Engineer: The target is amoebiasin-1 from Entamoeba histolytica: MSLTEDNNNTTITIAKGENKEIILHGNPTTGYSWVVDSCEGLSNTVEYVADQHAPGICGCGGKYHIKITGTQTGEGKIVLVYRRPWAPNANDRTFTLKVNVQ

The starting binder is a nanobody of 123 residues: ELQLVESGGGLVQAGGSLTVSCAASGFVSSIQQIGWSRQAPGKERELVAMINRFGYIFYADTVEGRFTISRDNAKNTLYLQMNSLKPEDTAMYYCVASAEVRVGLTTTTKVYWGQGTQVTVSG

This is the structural model for those sequences.
Amino acid sequence: MSLTEDNNNTTITIAKGENKEIILHGNPTTGYSWVVDSCEGLSNTVEYVADQHAPGICGCGGKYHIKITGTQTGEGKIVLVYRRPWAPNANDRTFTLKVNVQ
Amino acid sequence: ELQLVESGGGLVQAGGSLTVSCAASGFVSSIQQIGWSRQAPGKERELVAMINRFGYIFYADTVEGRFTISRDNAKNTLYLQMNSLKPEDTAMYYCVASAEVRVGLTTTTKVYWGQGTQVTVSG
Repeated sequence: MSLTEDNNNTTITIAKGENKEIILHGNPTTGYSWVVDSCEGLSNTVEYVADQHAPGICGCGGKYHIKITGTQTGEGKIVLVYRRPWAPNANDRTFTLKVNVQ
Repeated sequence: ELQLVESGGGLVQAGGSLTVSCAASGFVSSIQQIGWSRQAPGKERELVAMINRFGYIFYADTVEGRFTISRDNAKNTLYLQMNSLKPEDTAMYYCVASAEVRVGLTTTTKVYWGQGTQVTVSG
């Protein structure tokens, strides 16, 4: 159902108009965020949901929910990068998914 | 296209306060993160403060407790209130944002910089 970090650098097949969800861990209070670096042949939305924690605990991170939809038949691709945008690093975490849209 | 215009820089005495502003125009709904970076003479550019589209705020250790970032979404304006200013805070202050851009059928994230506003702290 949902894709996770374990699906990094994989290929999936979906129908045109079909939705898939990617769930990635992150902590935006560190200045890092999952951002869409590029997205081809797909539409996307990104939401962040903080994890539930004991009262009085904050800054512990949460999950980014990236919903993709197949919009163009053929080969699609989404690349997500976990970075501080004006201080990019070659070692920043990435997530890449190829999507065959049929 | 996203445009960022800073204002409010100037000369201020050490220990004083100053607020700089960044007016965002164009495709502002695409902004993922927006914040302030600064560059002092002879130094590398430093991220000062940032707010992302989910409302989470980051401050550099060098300014935490003294600077406050805030955003007025109705005016598409970002503020940096700088208190207890030190000579070391002297720098060109840049508004900077990351935003999604569509090029044909491809969406990518690009970084936009303002031209900067000079803040000089004397004493």

How does it sit?

Analyst: All structures and binding effects here come from computation, not measurement. Numbering runs sequentially along each chain, with no antibody scheme, and residues are the binder's unless I assign them to the target.

In CDR2, Phe54 lies against target Val46, Glu47, Tyr48 and Tyr64, while Tyr56 and Phe58 cover the target's Pro28 to Gly31 stretch. In CDR3, Thr107 and Thr109 pair backbone to backbone with a target strand at Cys39 and Asp37. Gln33, Leu47, Met50, Val96 and Trp113 gather around Trp86, on a target loop.

Engineer: That is our first reference. Is binding worse or better with R53Q and F58T?

Analyst: Neither; predicted binding is about unchanged, and the reference stays. Arg53 hydrogen-bonds to the backbone of target Val46, and Phe58 rests on target Thr30, Gly31 and Arg84. The new design cannot be placed reliably, so contacts cannot explain the tie.

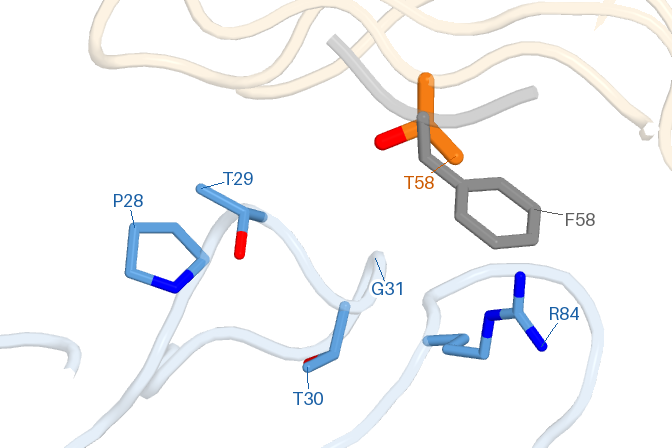
F58T beside target Thr30, Gly31 and Arg84, with the old side chain gray, the new one orange and target residues blue. Dashes in these pictures mark polar contacts in a single prediction; the text goes by what most predictions agree on, which may be fewer bonds.

Engineer: Should I expect R53S and L105R to leave binding intact, or change it?

Analyst: Expect a change for the better. In CDR3, Leu105 only leans on target Gln72. Arg105 forms a salt bridge with target Glu40 and hydrogen-bonds to target Gln72 and the backbones of Gly41 and Glu75. A long, positive side chain plausibly suits this acidic patch, though Ser53, which gives up the bond to target Val46, may also matter. This becomes the reference.

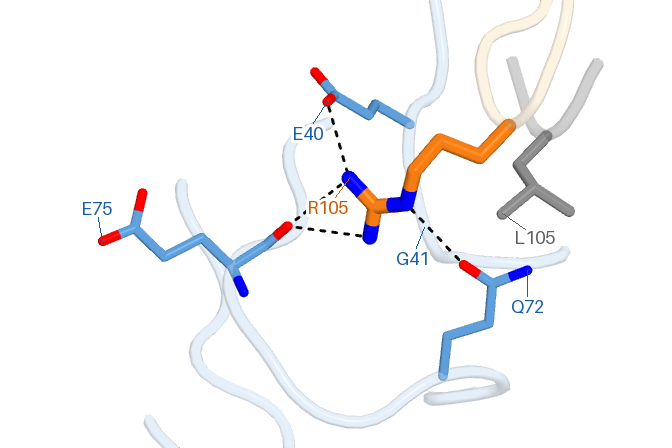
L105R among target Glu40, Gly41, Gln72 and Glu75.

Engineer: Is the effect of F54R and V111F on affinity positive, negative or null?

Analyst: Strongly negative, as predicted. Phe54's ring, seated by target Tyr48 and Tyr64, gives way to a charge, while position 111 grows bulkier beside target Trp86. Either could spoil the fit, but the new arrangement is too uncertain to tell.

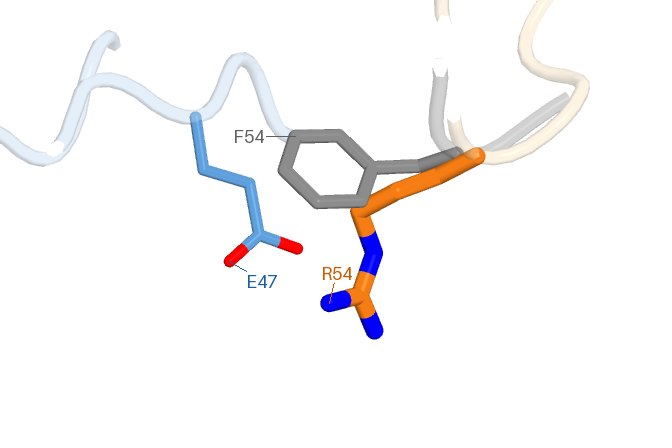
F54R near target Glu47, with the old binder laid onto the new pose.

Engineer: Compared with the reference, does the design with S53Q and R105L bind better?

Analyst: No, predicted binding declines slightly. Gln53 merely grazes target Val46, where Ser53 has no lasting contact. Leu105 loses arginine's hydrogen bonds and its salt bridge to target Glu40, which seems the likelier cost.

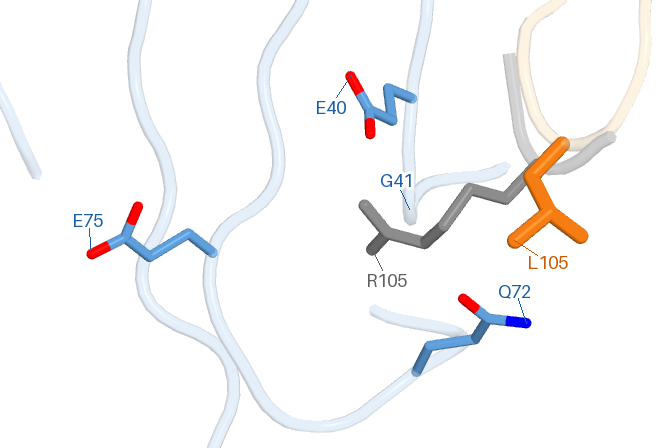
R105L beside target Glu40, Gly41, Gln72 and Glu75.

Engineer: Do F54I and T107Y make a better or a worse binder?

Analyst: A worse one, by prediction. Isoleucine removes the flat ring lying against the target's tyrosines, and Tyr107 adds bulk where Thr107 bonds to the backbone of target Cys39. With no dependable placement for this design, the cause stays open.

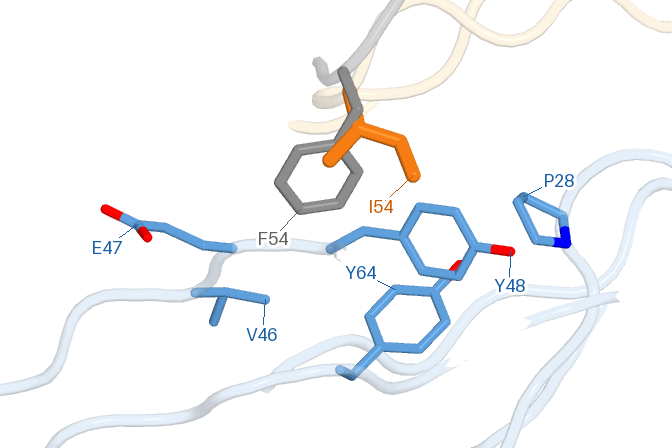
F54I with target Val46, Glu47, Tyr48 and Tyr64.

Engineer: Would M50V and E100Q be a gain or a loss?

Analyst: A predicted gain, and both enter the reference. Val50 keeps methionine's contact with target Pro85 and Trp86 but no longer reaches target Gly31. Gln100, like the glutamate, only brushes target Val36 and Asn44. Removing a negative charge near an acidic strand might help, but the contacts show no clear cause.

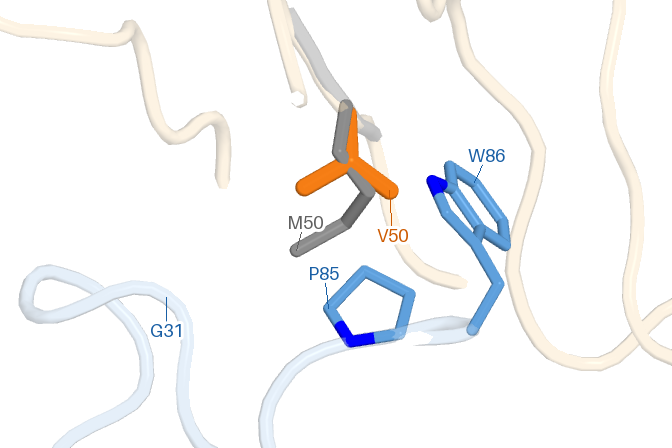
M50V beside target Gly31, Pro85 and Trp86.

Engineer: Is binding worse or better with Q33W and G35V?

Analyst: Worse, as modelled. In CDR1, Trp33 still meets target Pro85 but lacks glutamine's hydrogen bond to target Ser33. Position 35 hardly reaches target Trp86 either way. Phe54 also slips off target Val46 and Glu47, suggesting that the added bulk shifts the binder.

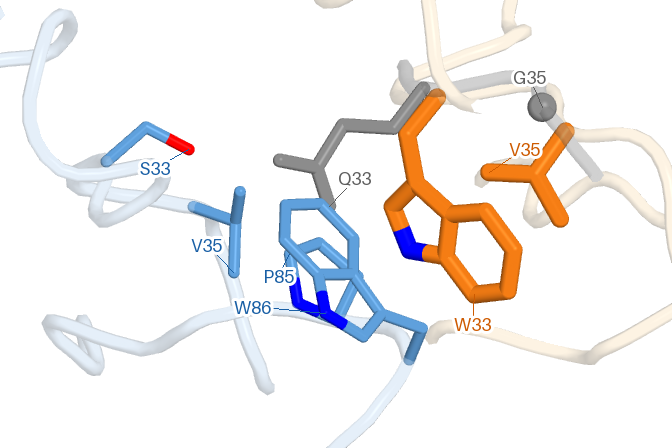
Q33W and G35V with target Ser33, Val35, Pro85 and Trp86.

Engineer: Should F58Y and R105L leave binding intact, or change it?

Analyst: They are predicted to leave it about intact, so the reference holds. Tyr58 keeps the ring's contacts, reaches target Thr29 and adds a hydrogen bond to target Arg84. Leu105 forfeits the polar network around target Glu40. A gain and a loss may be cancelling.

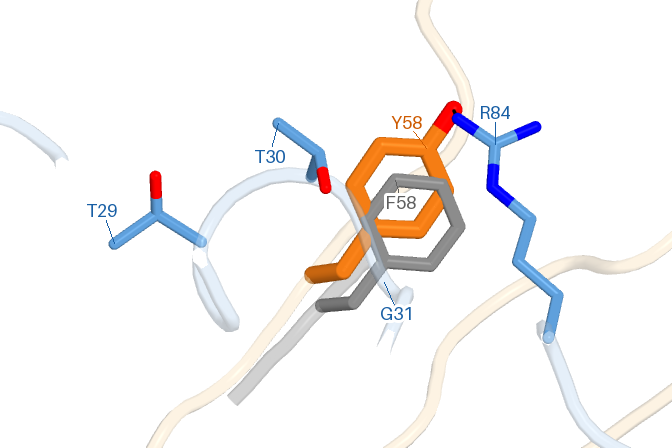
F58Y against target Thr29, Thr30, Gly31 and Arg84.

Engineer: Is the effect of I34M and T107S positive, negative or null?

Analyst: Essentially null for computed affinity, and neither is kept. Position 34 stays at the fringe of target Trp86. Ser107 preserves threonine's bond to target Cys39, understandably, since it runs between backbones.

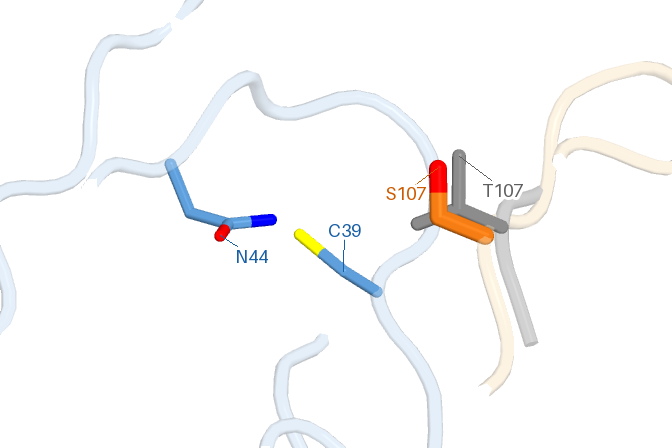
T107S near target Cys39 and Asn44.

Engineer: Do Q33I and V96W improve on the reference?

Analyst: No, predicted binding is on a par, and the reference stands. Ile33 stays against target Pro85 but loses the bond to target Ser33. Trp96 extends valine's contact from target Trp86 to Pro85, while framework Trp113 loses its hold on target Trp86. Contacts seem to be traded without net benefit.

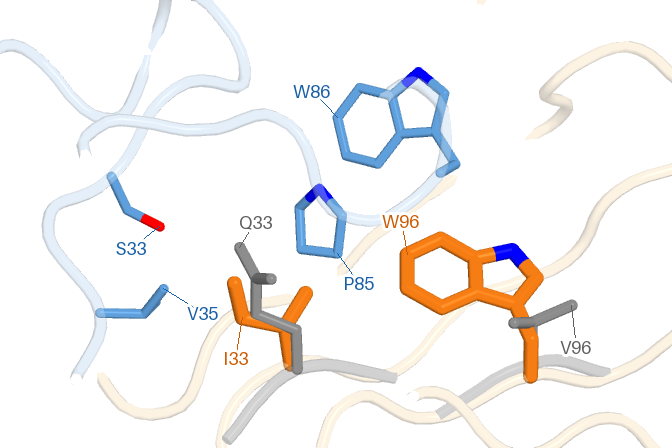
Q33I and V96W with target Ser33, Pro85 and Trp86.

Engineer: Do F54Y and V96W give a better or a worse binder?

Analyst: A worse binder, in the prediction. Tyr54 hydrogen-bonds to the backbones of target Val46 and Glu47 but leaves target Tyr48 and Tyr64. Trp96 again spans target Pro85 and Trp86. Since it is tolerated alongside Q33I, I suspect the hydroxyl draws ring 54 from its seat, though that replacement is not isolated.

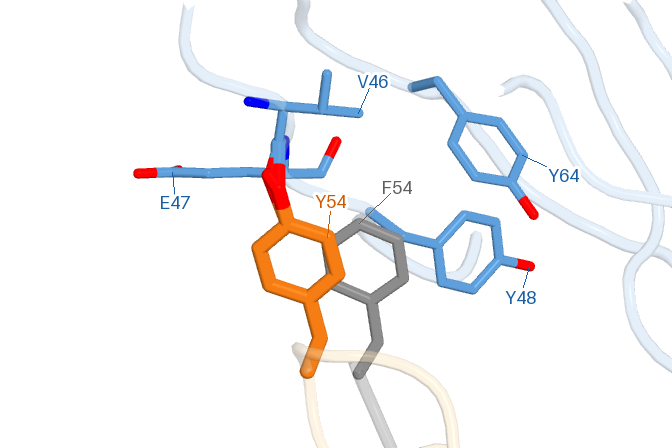
F54Y among target Val46, Glu47, Tyr48 and Tyr64.

Engineer: Would F58E and V111I be a gain or a loss?

Analyst: A predicted loss. Glu58 hydrogen-bonds to the backbone of target Gly31 but gives up the ring's contact with target Thr30 and Arg84, forming no salt bridge in exchange. Ile111 sits more snugly than valine on target Trp86, apparently without compensating.

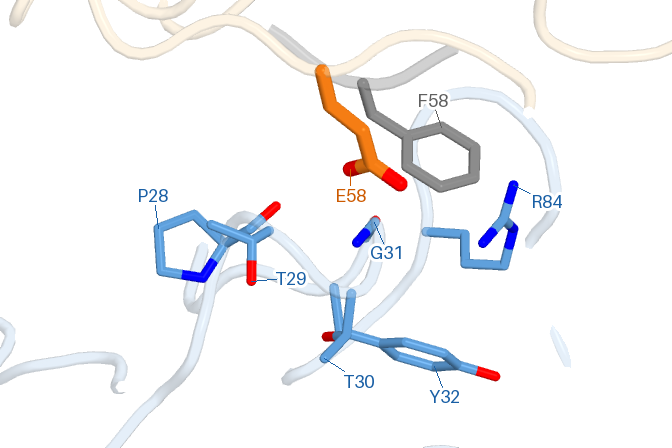
F58E near target Thr30, Gly31 and Arg84.

Engineer: Is binding worse or better with F58T and R105T?

Analyst: Far worse, as computed. Thr58 bonds to the backbones of target Pro28 and Gly31 but no longer covers target Thr30 and Arg84. Of arginine's network, Thr105 retains only the backbone bond to target Gly41. Shortening both side chains probably weakens separate anchors at once.

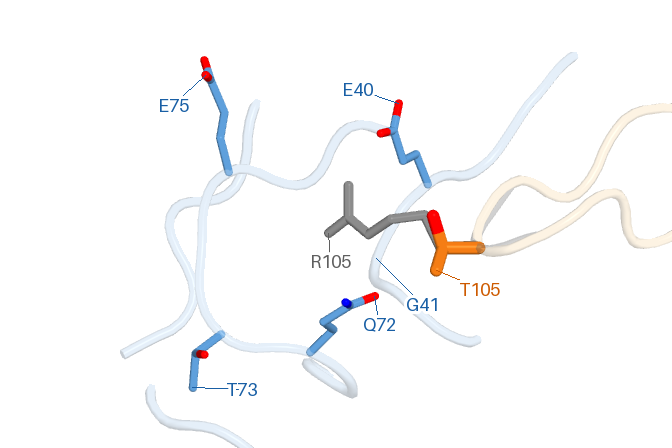
R105T beside target Glu40, Gly41, Gln72 and Glu75.

Engineer: Should I expect V96L and Q100F to leave binding intact, or change it?

Analyst: Expect a change for the worse. Leu96 meets target Trp86 as valine does, and Phe100 settles on target Val36, which glutamine only skims. Those contacts don't explain the decline, although elsewhere Val50 parts from target Pro85 and Phe58 from target Arg84.

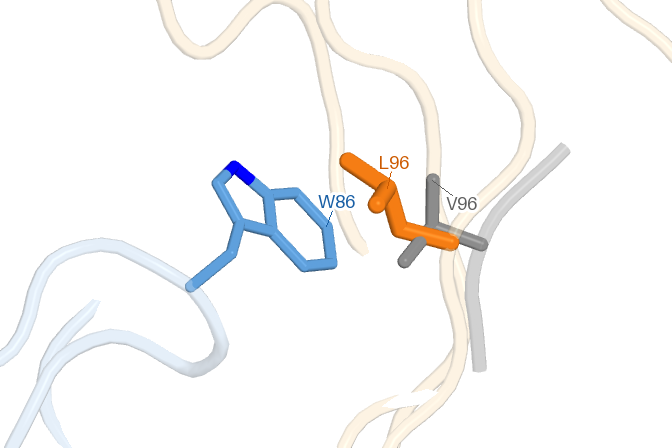
V96L next to target Trp86.

Engineer: Is the effect of T107S and T108K positive, negative or null?

Analyst: Slightly positive for predicted affinity, making this the reference. Ser107 keeps the backbone bond to target Cys39, and Lys108, like threonine, only brushes target Asp37 and Ser38. Gln100 now engages target Val36 and Asn44. Lysine's charge may suit the acidic surroundings, but no salt bridge appears.

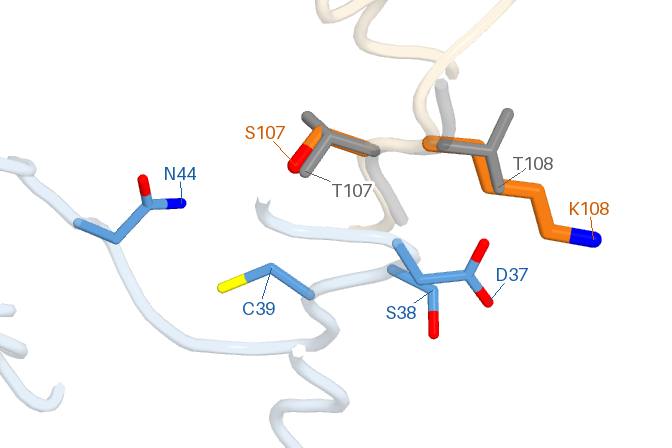
T107S and T108K along target Asp37, Ser38, Cys39 and Asn44.

Engineer: Against that reference, do R105N and S107V improve binding?

Analyst: No, modelled binding declines. Val107 maintains the backbone pairing with target Cys39, but Asn105 keeps only the hydrogen bond to target Gln72. Losing arginine's reach and charge is the likelier explanation.

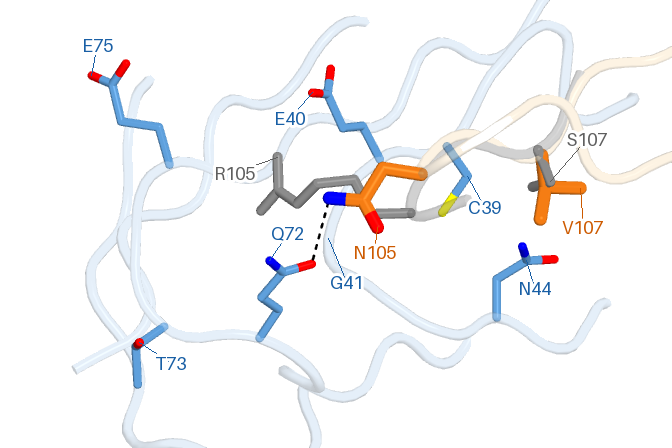
R105N and S107V with target Cys39, Glu40, Gln72 and Glu75.

Engineer: Do S53Q and S98L make a better or a worse binder?

Analyst: A far better one, by prediction, and it becomes the reference. Ser98 scarcely reaches target Trp86, whereas Leu98 nestles against target Val35, Arg83 and Pro85. Gln32 and Gln33 gain hydrogen bonds to the target backbone at Val36 and Arg83, though Leu47 and Val50 leave target Trp86. Gln53 adds only a glancing touch on target Val46, so I infer that leucine filling a nonpolar gap matters more, without a design that isolates it.

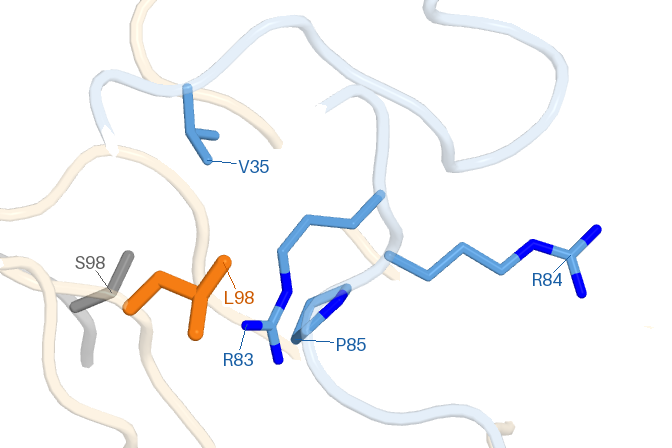
S98L among target Val35, Arg83, Arg84 and Pro85.

Engineer: Would Q32N and K108T be a gain or a loss?

Analyst: Neither, as predicted, so the reference remains. The shorter Asn32 still rests on target Val35 but loses the bond to the backbone of target Val36. Position 108 stays peripheral to target Asp37 and Ser38. Neither that bond nor the lysine appears essential.

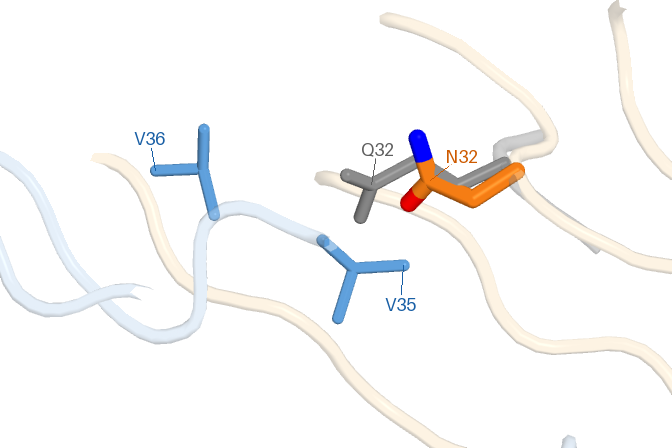
Q32N beside target Val35 and Val36.

Engineer: Which design is best overall?

Analyst: The one carrying M50V, R53Q, S98L, E100Q, L105R, T107S and T108K. It is predicted to bind far better than the start, with a confidently modelled interface: ELQLVESGGGLVQAGGSLTVSCAASGFVSSIQQIGWSRQAPGKERELVAVINQFGYIFYADTVEGRFTISRDNAKNTLYLQMNSLKPEDTAMYYCVALAQVRVGRTSKTKVYWGQGTQVTVSG

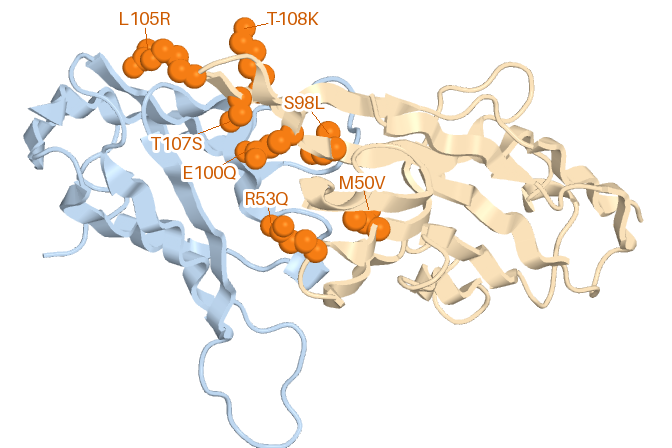
The whole final complex, with the target pale blue, the binder pale orange and side chains that differ from the start as orange spheres.

Engineer: What does this target want from a binder?

Analyst: The replacements come in pairs, so individual roles are inferred. The predictions favor a nonpolar leucine at 98 against target Val35, Arg83 and Pro85, and a long, positive arginine at 105 reaching target Glu40. In CDR2 they favor phenylalanine at 54, against target Tyr48 and Tyr64, and an aromatic ring at 58, over target Thr30, Gly31 and Arg84.

The favored designs also keep positions 107 and 109 paired with the target strand, where serine or threonine serves at 107. Gln33 bonds to target Ser33, while compact valines at 50 and 96 join Trp113 around target Pro85 and Trp86.

The predictions lean against arginine, isoleucine or even tyrosine at 54, and against adding bulk at 33 and 35 together. They also generally disfavor losing the ring at 58 or the arginine at 105: designs lacking either at best tie, and the one lacking both fares far worse.